# A Nanobody on the Helices of a DUF2280 Protein

The surface this nanobody covers is helical, with small alanines and larger nonpolar side chains set among charged and polar ones. It belongs to a DUF2280 domain-containing protein from Sphingomonadaceae. Every structure and every effect on binding here is a computer prediction, and none is measured.

The target sequence: MAELSNDAKLAIVQGLARFSTPAEVVVMVKDEFGIETTVQQVRTYNPDHPKFEAGEKWRTIFQAVRKAYLEDISAIPIASQAFRLNALQKNYD

The starting nanobody: QVQLQESGGGLVQPGGSLRLSCAASGLTSSILFLGWFRQAPGKEREFVAMIYWSSGSTDYADSVKGRFTISRDNGKNTVYLQMDSLKPEDTAVYYCAALSRRSSSSSPFFLSLSWGQGTQVTVSS

Computed backbone of the complex, before any changes:
């Protein structure tokens, strides 16, 4: 097992961009692709983490997915404000 | 799946212009955004521009802002990159990229990234 497929890398990036934790991403990648990953490996795909190493292509994709996600949830009424705050707080943890 | 076909590349003098096209086919209703990346020999593929399918908003790399314009055709799954004031540094293979909902997944929230085959742009005097 030398390198993750592009589909697996994208699954990691999109999960992090949508505020999934690294542990949740490990589970999602296992479930969809049958591939074992680690929290440490997943963190290297987060442009906001000091250990970011995935490359500028993946930084751009991360930012695009996050922007699209935030645009989608920003159209939701104020009653969903707690959802957006919870998603942001999970990213801190 | 989404299939992408680029066209419009070529040789142009510095200060010149080119217009690239990217036609998307297949499961195009699943597209979230379309854009352009470029790759010069020995370098990583770098972002150029993208357009968000639902909102129509655009993003550009700093190195091309004010010189390149991304747009889409009304009612068609084609995007264009108008490249003006071209510089030798813009020489690269330009790739169209689409991010779409993954059709083969049991879960609809996974995404798929599709690439075109590339079109060469050479800016040389």
């Amino acid at each position: 097992m030398a390198e993750l497929s592009n589909d697996a890398k994208l699954a990691i990036v999109q999960g992090l961009a949508r505020f999934s934790t690294p542990a949740e991403v490990v589970v999602m990648v296992k479930d969809e692709f049958g591939i074992e990953t680690t929290v440490q490996q997943v963190r290297t795909y987060n442009p906001d983490h000091p250990k970011f190493e995935a490359g500028e292509k993946w930084r751009t994709i991360f930012q695009a997915v996050r922007k699209a996600y935030l645009e989608d949830i920003s159209a939701i009424p104020i009653a969903s404000q707690a959802f957006r705050l919870n998603a942001l707080q999970k990213n801190y943890d | 799946q989404v299939q992408l076909q680029e066209s419009g590349g070529g040789l142009v003098q510095p200060g010149g212009s080119l217009r690239l096209s990217c036609a998307a086919s297949g499961l195009t209703s699943s597209i979230l955004f379309l854009g352009w990346f470029r790759q010069a020999p020995g370098k990583e593929r770098e972002f150029v521009a993208m357009i968000y399918w639902s909102s129509g908003s655009t993003d550009y790399a700093d190195s091309v802002k004010g010189r390149f314009t991304i747009s889409r055709d009304n009612g068609k799954n084609t995007v264009y990159l108008q490249m003006d004031s071209l510089k030798p540094e813009d020489t690269a293979v330009y790739y169209c990229a689409a991010l779409s909902r993954r059709s083969s997944s049991s879960s609809p929230f996974f995404l798929s990234l599709s690439w075109g085959q590339g079109t060469q742009v050479t800016v040389s005097s």

Numbering runs sequentially along each chain, without an antibody scheme. At the start, the binder's CDR1 and CDR2 loops gather around the target's Ala64, CDR3 lies across Gln14, Arg18 and Glu32, and the framework rests on Thr60 and Lys57. Replacements are always in the binder, and each round is compared with the baseline, the best design so far.

## Round 1: Y52F/F110L

The binder's Tyr52 lies against the target's Ala64, Lys67 and Ala68, and its Phe110 against Ala11, Met28 and Glu32. Which is predicted to bind more strongly, Y52F/F110L or the baseline?

The variant appears stronger, and both replacements carry forward. Phe52 keeps the same neighbors, suggesting that the hydroxyl is dispensable. Leu110 gives up Met28, and the binder's Arg102 and Ser105 let go of Glu32. The binder's Phe33 gains the target's Val65, but the contacts hardly explain the improvement.

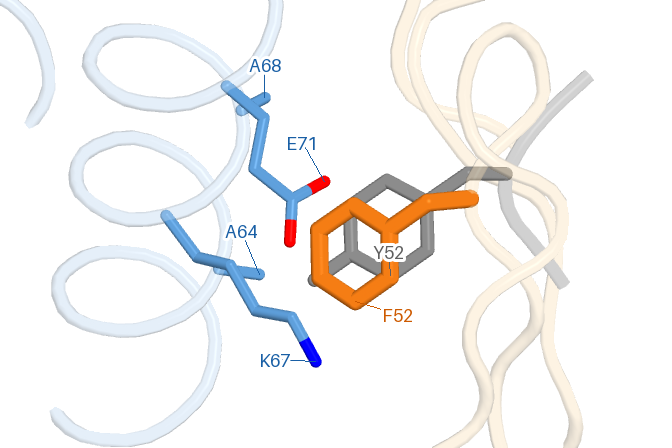
Y52F beside Ala64, Lys67, Ala68 and Glu71, with the old side chain gray, the new one orange and target residues blue. Each close-up shows one of several predicted models, with close polar atoms joined by dashes; the text goes by what most predictions agree on, which may be fewer bonds.

## Round 2: L110S/L111E

In CDR3, Leu110 touches the target's Ala11 and Glu32. Leu111 nestles against Gln14, Arg18 and Val65, and its backbone hydrogen-bonds to Gln14. Is predicted binding tighter or looser after L110S/L111E?

Far looser, so the baseline stays. No reliable bound arrangement emerges. Although glutamate could in principle pair with Arg18, making both leucines polar probably removes too much nonpolar packing.

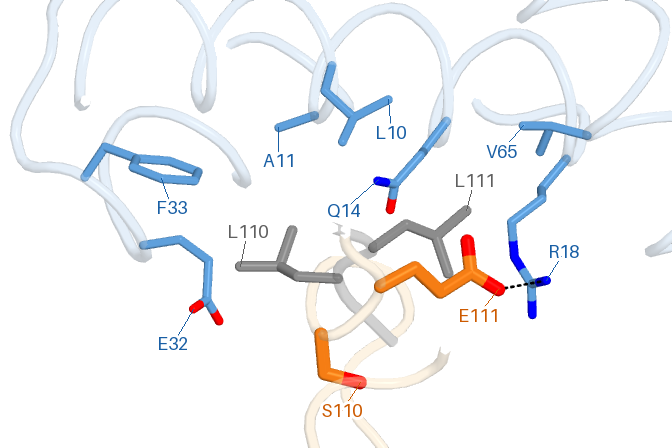
L110S/L111E among the target's Ala11, Gln14, Arg18, Glu32 and Val65.

## Round 3: L110F/L111V

The same leucines, facing the target's Ala11 and Gln14 respectively, now get nonpolar substitutes. Is L110F/L111V good or bad for predicted binding?

Bad, and it is dropped. Phe110 recovers Met28, but Val111 touches only Leu10 and Gln14, losing Arg18, Val65 and the backbone hydrogen bond. The binder's Arg101 gains a salt bridge to Asp72, while its Trp115 leaves Lys57. Valine may be too short, though the restored phenylalanine could also contribute.

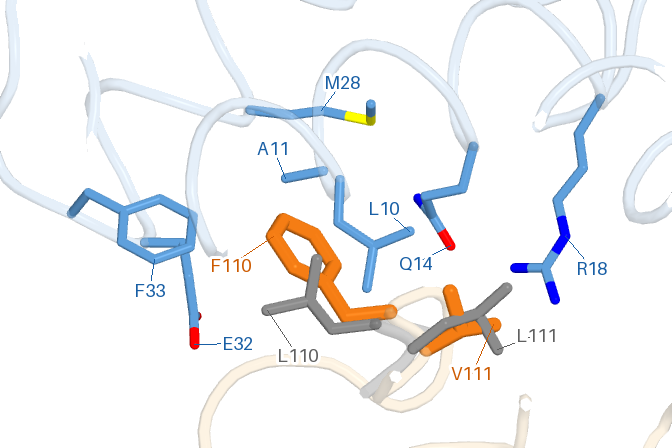
L110F/L111V with the target's Leu10, Ala11, Gln14, Met28 and Glu32.

## Round 4: R101Y/S112V

The binder's Arg101 has no lasting contact with the target, and Ser112 only grazes Leu10. What is R101Y/S112V likely to do to binding?

It is predicted to diminish it greatly, and is set aside. The variant cannot be placed on the target with confidence. The old contacts do not explain this; perhaps these residues help shape CDR3.

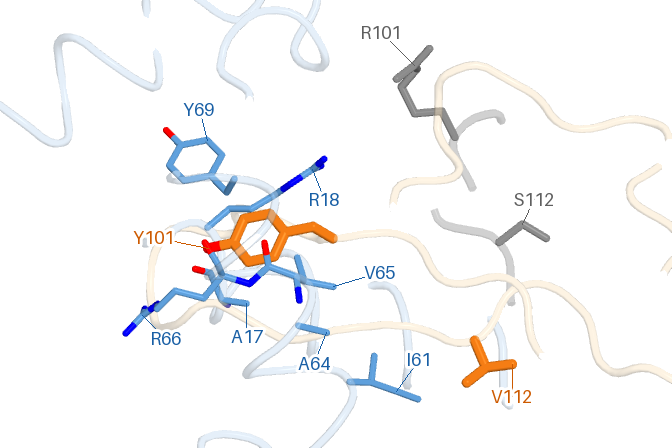
R101Y/S112V laid onto the earlier design's pose, near the target's Arg18, Ile61, Val65 and Tyr69.

## Round 5: F33L/S57V

The binder's Phe33 covers the target's Ala64 and Val65, while Ser57 hydrogen-bonds to Lys67. Is F33L/S57V expected to bind worse than the baseline?

Yes, far worse, and neither replacement is kept. The binding position becomes uncertain. Leucine lacks the ring's broad face and valine lacks serine's hydroxyl, so either loss could be responsible.

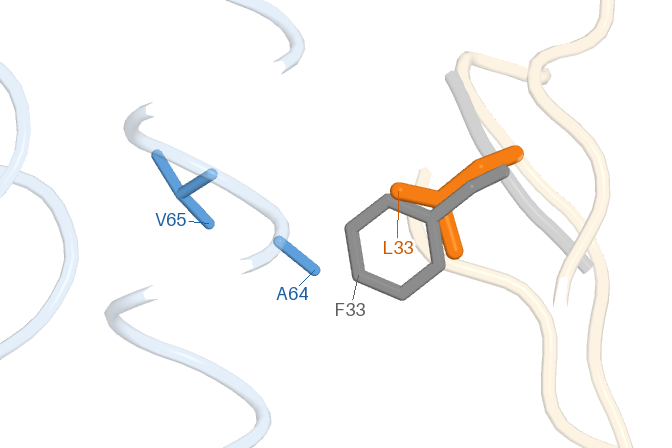
F33L beside the target's Ala64 and Val65.

## Round 6: L110F/L111R

Leu110 still rests on the target's Ala11 and Glu32, and Leu111 on Gln14, Arg18 and Val65. How does L110F/L111R compare with the baseline in predicted binding?

The baseline appears far stronger and stands. No convincing complex forms. Phe110 allowed one in the starting design, so suspicion falls on Arg111, which would bring a positive charge next to Arg18.

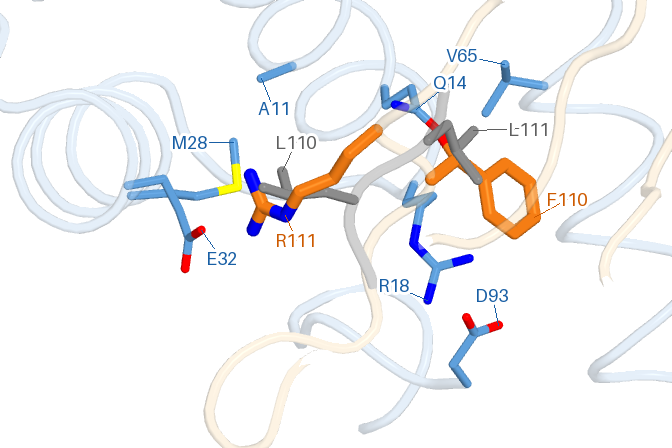
L110F/L111R amid the target's Ala11, Gln14, Arg18, Met28, Glu32 and Val65.

## Round 7: F52Y/L111F

The binder's Phe52 spans the target's Ala64, Lys67 and Ala68, and Leu111 reaches from Gln14 to Val65. Should we expect tighter or looser binding after F52Y/L111F?

The prediction is much looser, leaving the baseline unchanged. Tyr52 keeps its neighbors, but Phe111 holds only Gln14. Despite some gains elsewhere, the binder's Phe109 and Ser57 lose hydrogen bonds to Gln14 and Lys67. A rigid ring at 111 may fit poorly enough to disturb the loop.

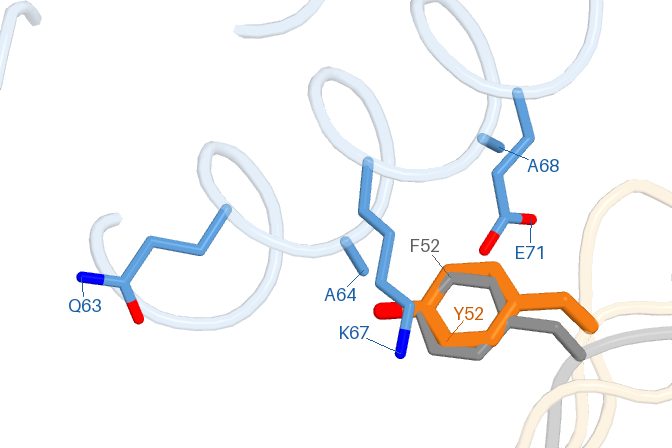
F52Y with the target's Ala64, Lys67, Ala68 and Glu71.

## Round 8: S29G/S54K

Neither Ser29 in CDR1 nor Ser54 in CDR2 touches the target consistently. Is S29G/S54K good or bad for modelled binding?

Good, and the variant becomes the baseline. Lys54 forms a salt bridge with the target's Asp72, while Gly29 stays out of contact. The binder's Leu32 and Leu113 gain Ala68 and Ile61 respectively, though its Phe33 leaves Val65. The new charge pair is a plausible reason, but the glycine's share is unknown.

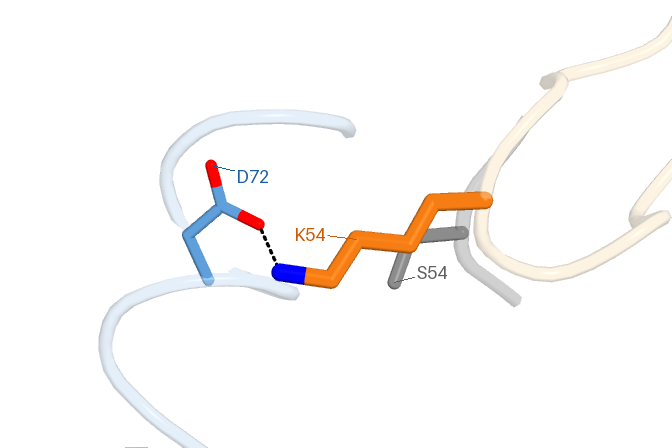
S54K and the target's Asp72.

## Round 9: L110Y/L111P

In this baseline, Leu110 touches just the target's Glu32, while Leu111 retains Gln14, Arg18 and Val65. What effect on binding should we expect from L110Y/L111P?

A large predicted loss, so it goes no further. The binder shifts, Tyr110 moves onto Gln14, and Pro111 keeps only a backbone hydrogen bond to that residue. The Lys54 salt bridge breaks too. Proline restricts the backbone and tyrosine adds bulk, either of which could displace CDR3.

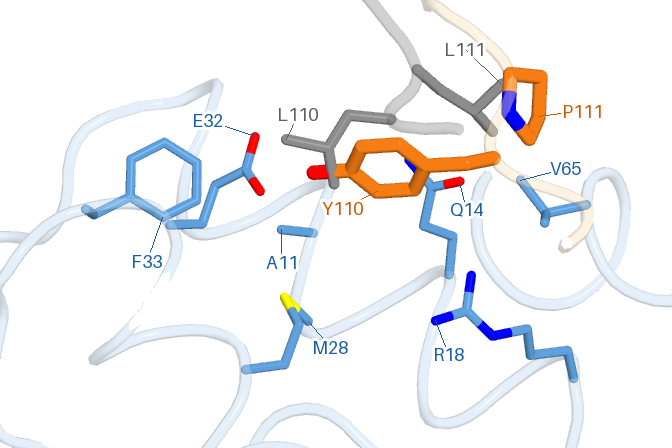
L110Y/L111P near the target's Gln14, Arg18, Glu32 and Val65.

## Round 10: F52L/K54R

In CDR2, Phe52 covers the target's Ala64, Lys67 and Ala68, and Lys54 pairs with Asp72. Does F52L/K54R fall below the baseline in predicted binding?

Yes, it is worse, and the baseline holds. Arg54 preserves the salt bridge, but Leu52 reaches only Lys67, which loses its links to the binder's Ser57 and Asp59. The small alanines probably leave a flat patch that a ring covers better than leucine does.

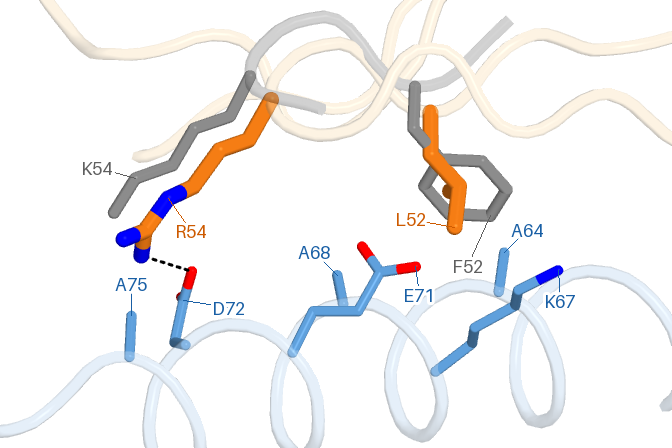
F52L/K54R alongside the target's Ala64, Lys67, Ala68 and Asp72.

## Round 11: L32Y/L111Q

The binder's Leu32 leans on the target's Ala68, and Leu111 on Gln14, Arg18 and Val65. Which has the stronger predicted binding, L32Y/L111Q or the baseline?

The baseline, by a wide margin, so it stays. Tyr32 finds no stable partner, and Gln111 retains only Gln14. Hydrogen bonds from the binder's Ser107 to Glu32 and Phe109 to Arg18 disappear. A polar amide seems a poor substitute for leucine beside Val65, although tyrosine may share the blame.

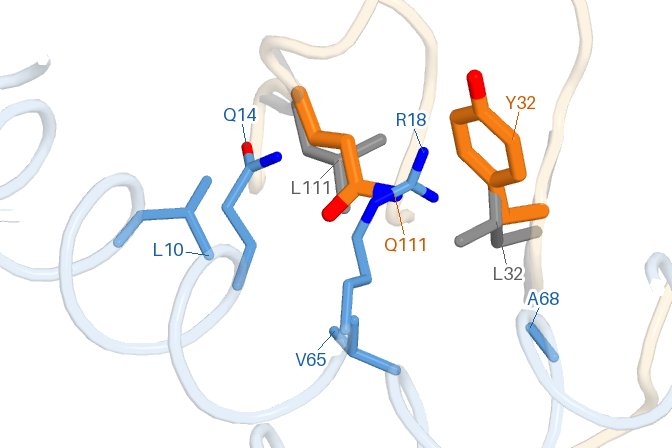
L32Y/L111Q with the target's Gln14, Arg18, Val65 and Ala68.

## Round 12: S107T/L110V

Both replaced residues face the target's Glu32: Ser107 hydrogen-bonds to it and Leu110 rests against it. Does S107T/L110V tighten or loosen predicted binding?

It loosens it sharply and is discarded. Thr107 loses contact despite keeping a hydroxyl, and Val110 merely brushes Gln14. The binder's Phe109 still meets Arg18, but without its backbone hydrogen bond. Both new side chains branch close to the backbone, which may strain this loop.

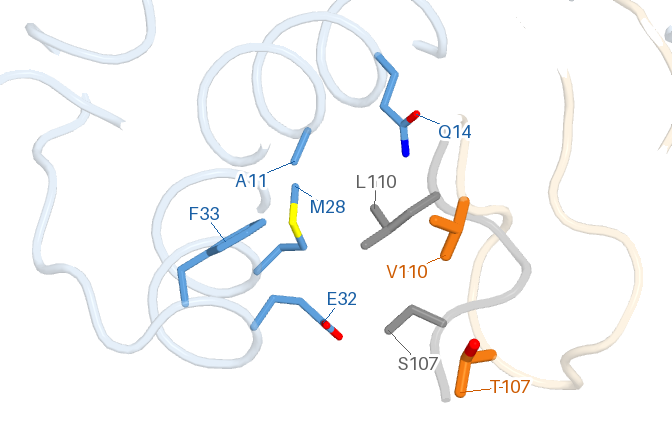
S107T/L110V near the target's Gln14, Met28 and Glu32.

## Round 13: S107L/L111I

Ser107 offers its hydroxyl to the target's Glu32, and Leu111 sits among Gln14, Arg18 and Val65. Would S107L/L111I be good or bad for binding?

Very bad in the prediction, and it is not kept. Leu107 touches Glu32 but cannot replace the hydrogen bond. Ile111 keeps its bond to Gln14 yet trades Arg18 and Val65 for Leu10, as valine did. Shape apparently matters here as well as greasiness.

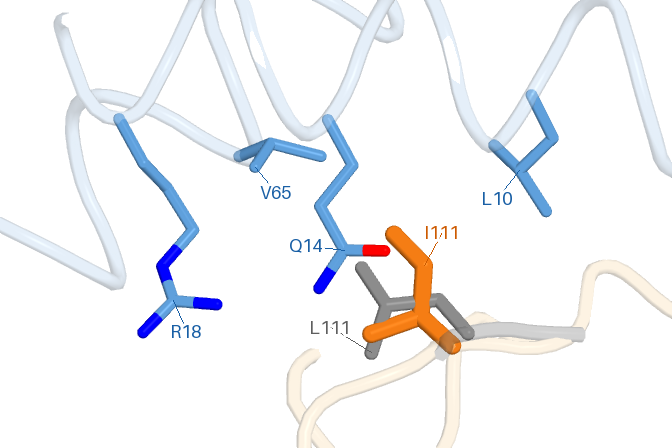
L111I among the target's Leu10, Gln14, Arg18 and Val65.

## Round 14: M50I/L113M

The binder's Met50 contacts the target's Ala64, and Leu113 contacts Ile61. What are M50I/L113M likely to do to binding?

They are predicted to weaken it greatly, so the baseline remains. Met113 still meets Ile61, while Ile50 scarcely reaches Ala64. Methionine's length may be needed at 50, but so small a contact change does not fully explain the drop.

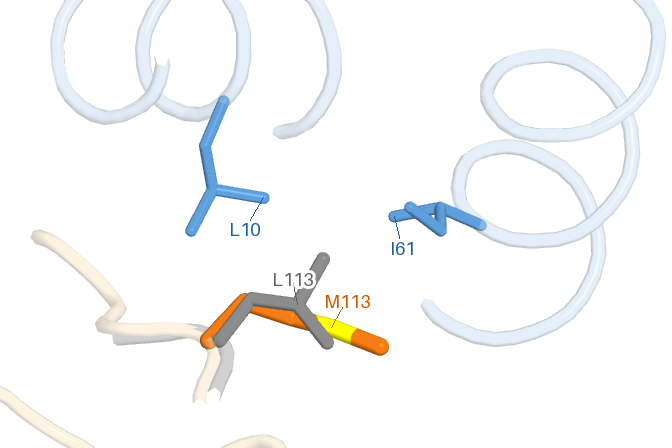
L113M beside the target's Leu10 and Ile61.

## Round 15: F52W/S55A

Phe52 lies over the target's Ala64, Lys67 and Ala68, and Ser55 hydrogen-bonds to Glu71. Is F52W/S55A a weaker predicted binder than the baseline?

Yes, it is weaker, and is left behind. Trp52 covers the same residues, but Ala55 cannot bond to Glu71. The binder's Ser57 also releases Lys67 and its Leu32 leaves Ala68, though its Glu44 gains a hydrogen bond to the backbone of Glu56. The missing hydroxyl or crowding by the larger ring could be the cause.

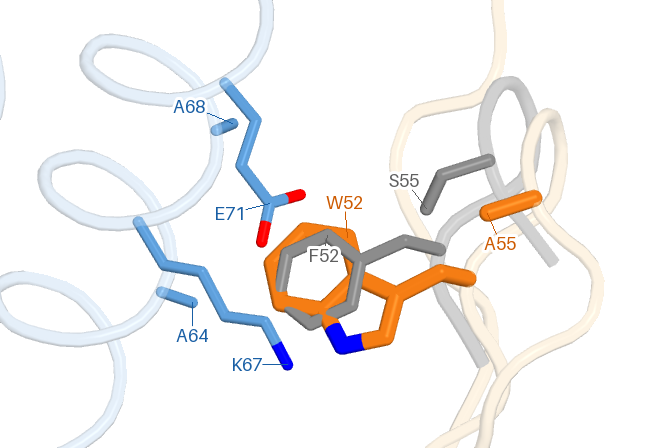
F52W/S55A with the target's Ala64, Lys67, Ala68 and Glu71.

## Round 16: S30G/L32V

In CDR1, Ser30 makes no regular contact, while Leu32 touches the target's Ala68. Which comes out ahead in predicted binding, S30G/L32V or the baseline?

The variant appears stronger, and both replacements are kept. Gly30 stays clear of the target, and Val32 only skims Ala64 and Ala68. These contacts do not account for the gain; a more flexible, less bulky CDR1 may simply settle more easily.

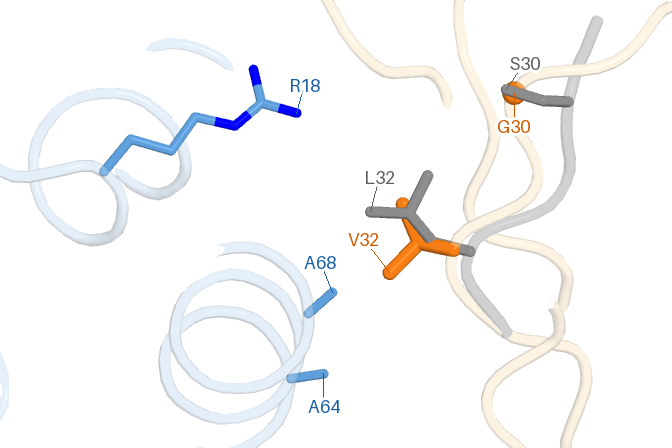
S30G/L32V near the target's Arg18, Ala64 and Ala68.

## What the target wants

The best design carries S29G/S30G/L32V/Y52F/S54K/F110L. It has a confidently modelled interface and is predicted to bind far better than the start.

Its sequence: QVQLQESGGGLVQPGGSLRLSCAASGLTGGIVFLGWFRQAPGKEREFVAMIFWKSGSTDYADSVKGRFTISRDNGKNTVYLQMDSLKPEDTAVYYCAALSRRSSSSSPFLLSLSWGQGTQVTVSS

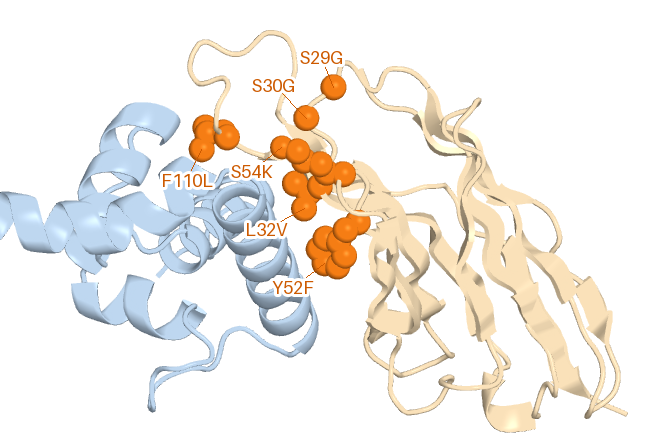
The final complex, with the target pale blue, the binder pale orange and side chains that differ from the start shown as orange spheres.

Because replacements come in pairs, preferences at single positions are inferences. The predictions favor nonpolar cover around the target's Ile61, Ala64 and Ala68, supplied by the binder's Phe33, Met50, Phe52 and Leu113. The framework's Phe37, Phe47 and Trp115 extend it over Thr60 and Lys57. At the charged rim, they favor complementary partners in CDR2: Lys54 for Asp72, Asp59 for Lys67, and serines at 55 and 57 for Glu71 and Lys67.

In CDR3, they favor Leu99 on the target's Leu10, Ser107 and Leu110 at Glu32, and a Phe109 backbone free to bond with Gln14 and Arg18. Leucine at 111, against Gln14 and Val65, is the most consistent preference, since every variant that replaces it fares worse.

The predictions argue against charge, polar groups, rings or early branching at 111, against losing the ring at 52, and against removing the serine hydroxyls that face charged target residues. Even positions with little contact, such as 101 and 112, deserve caution, while in CDR1 the predictions favor small residues at 29, 30 and 32.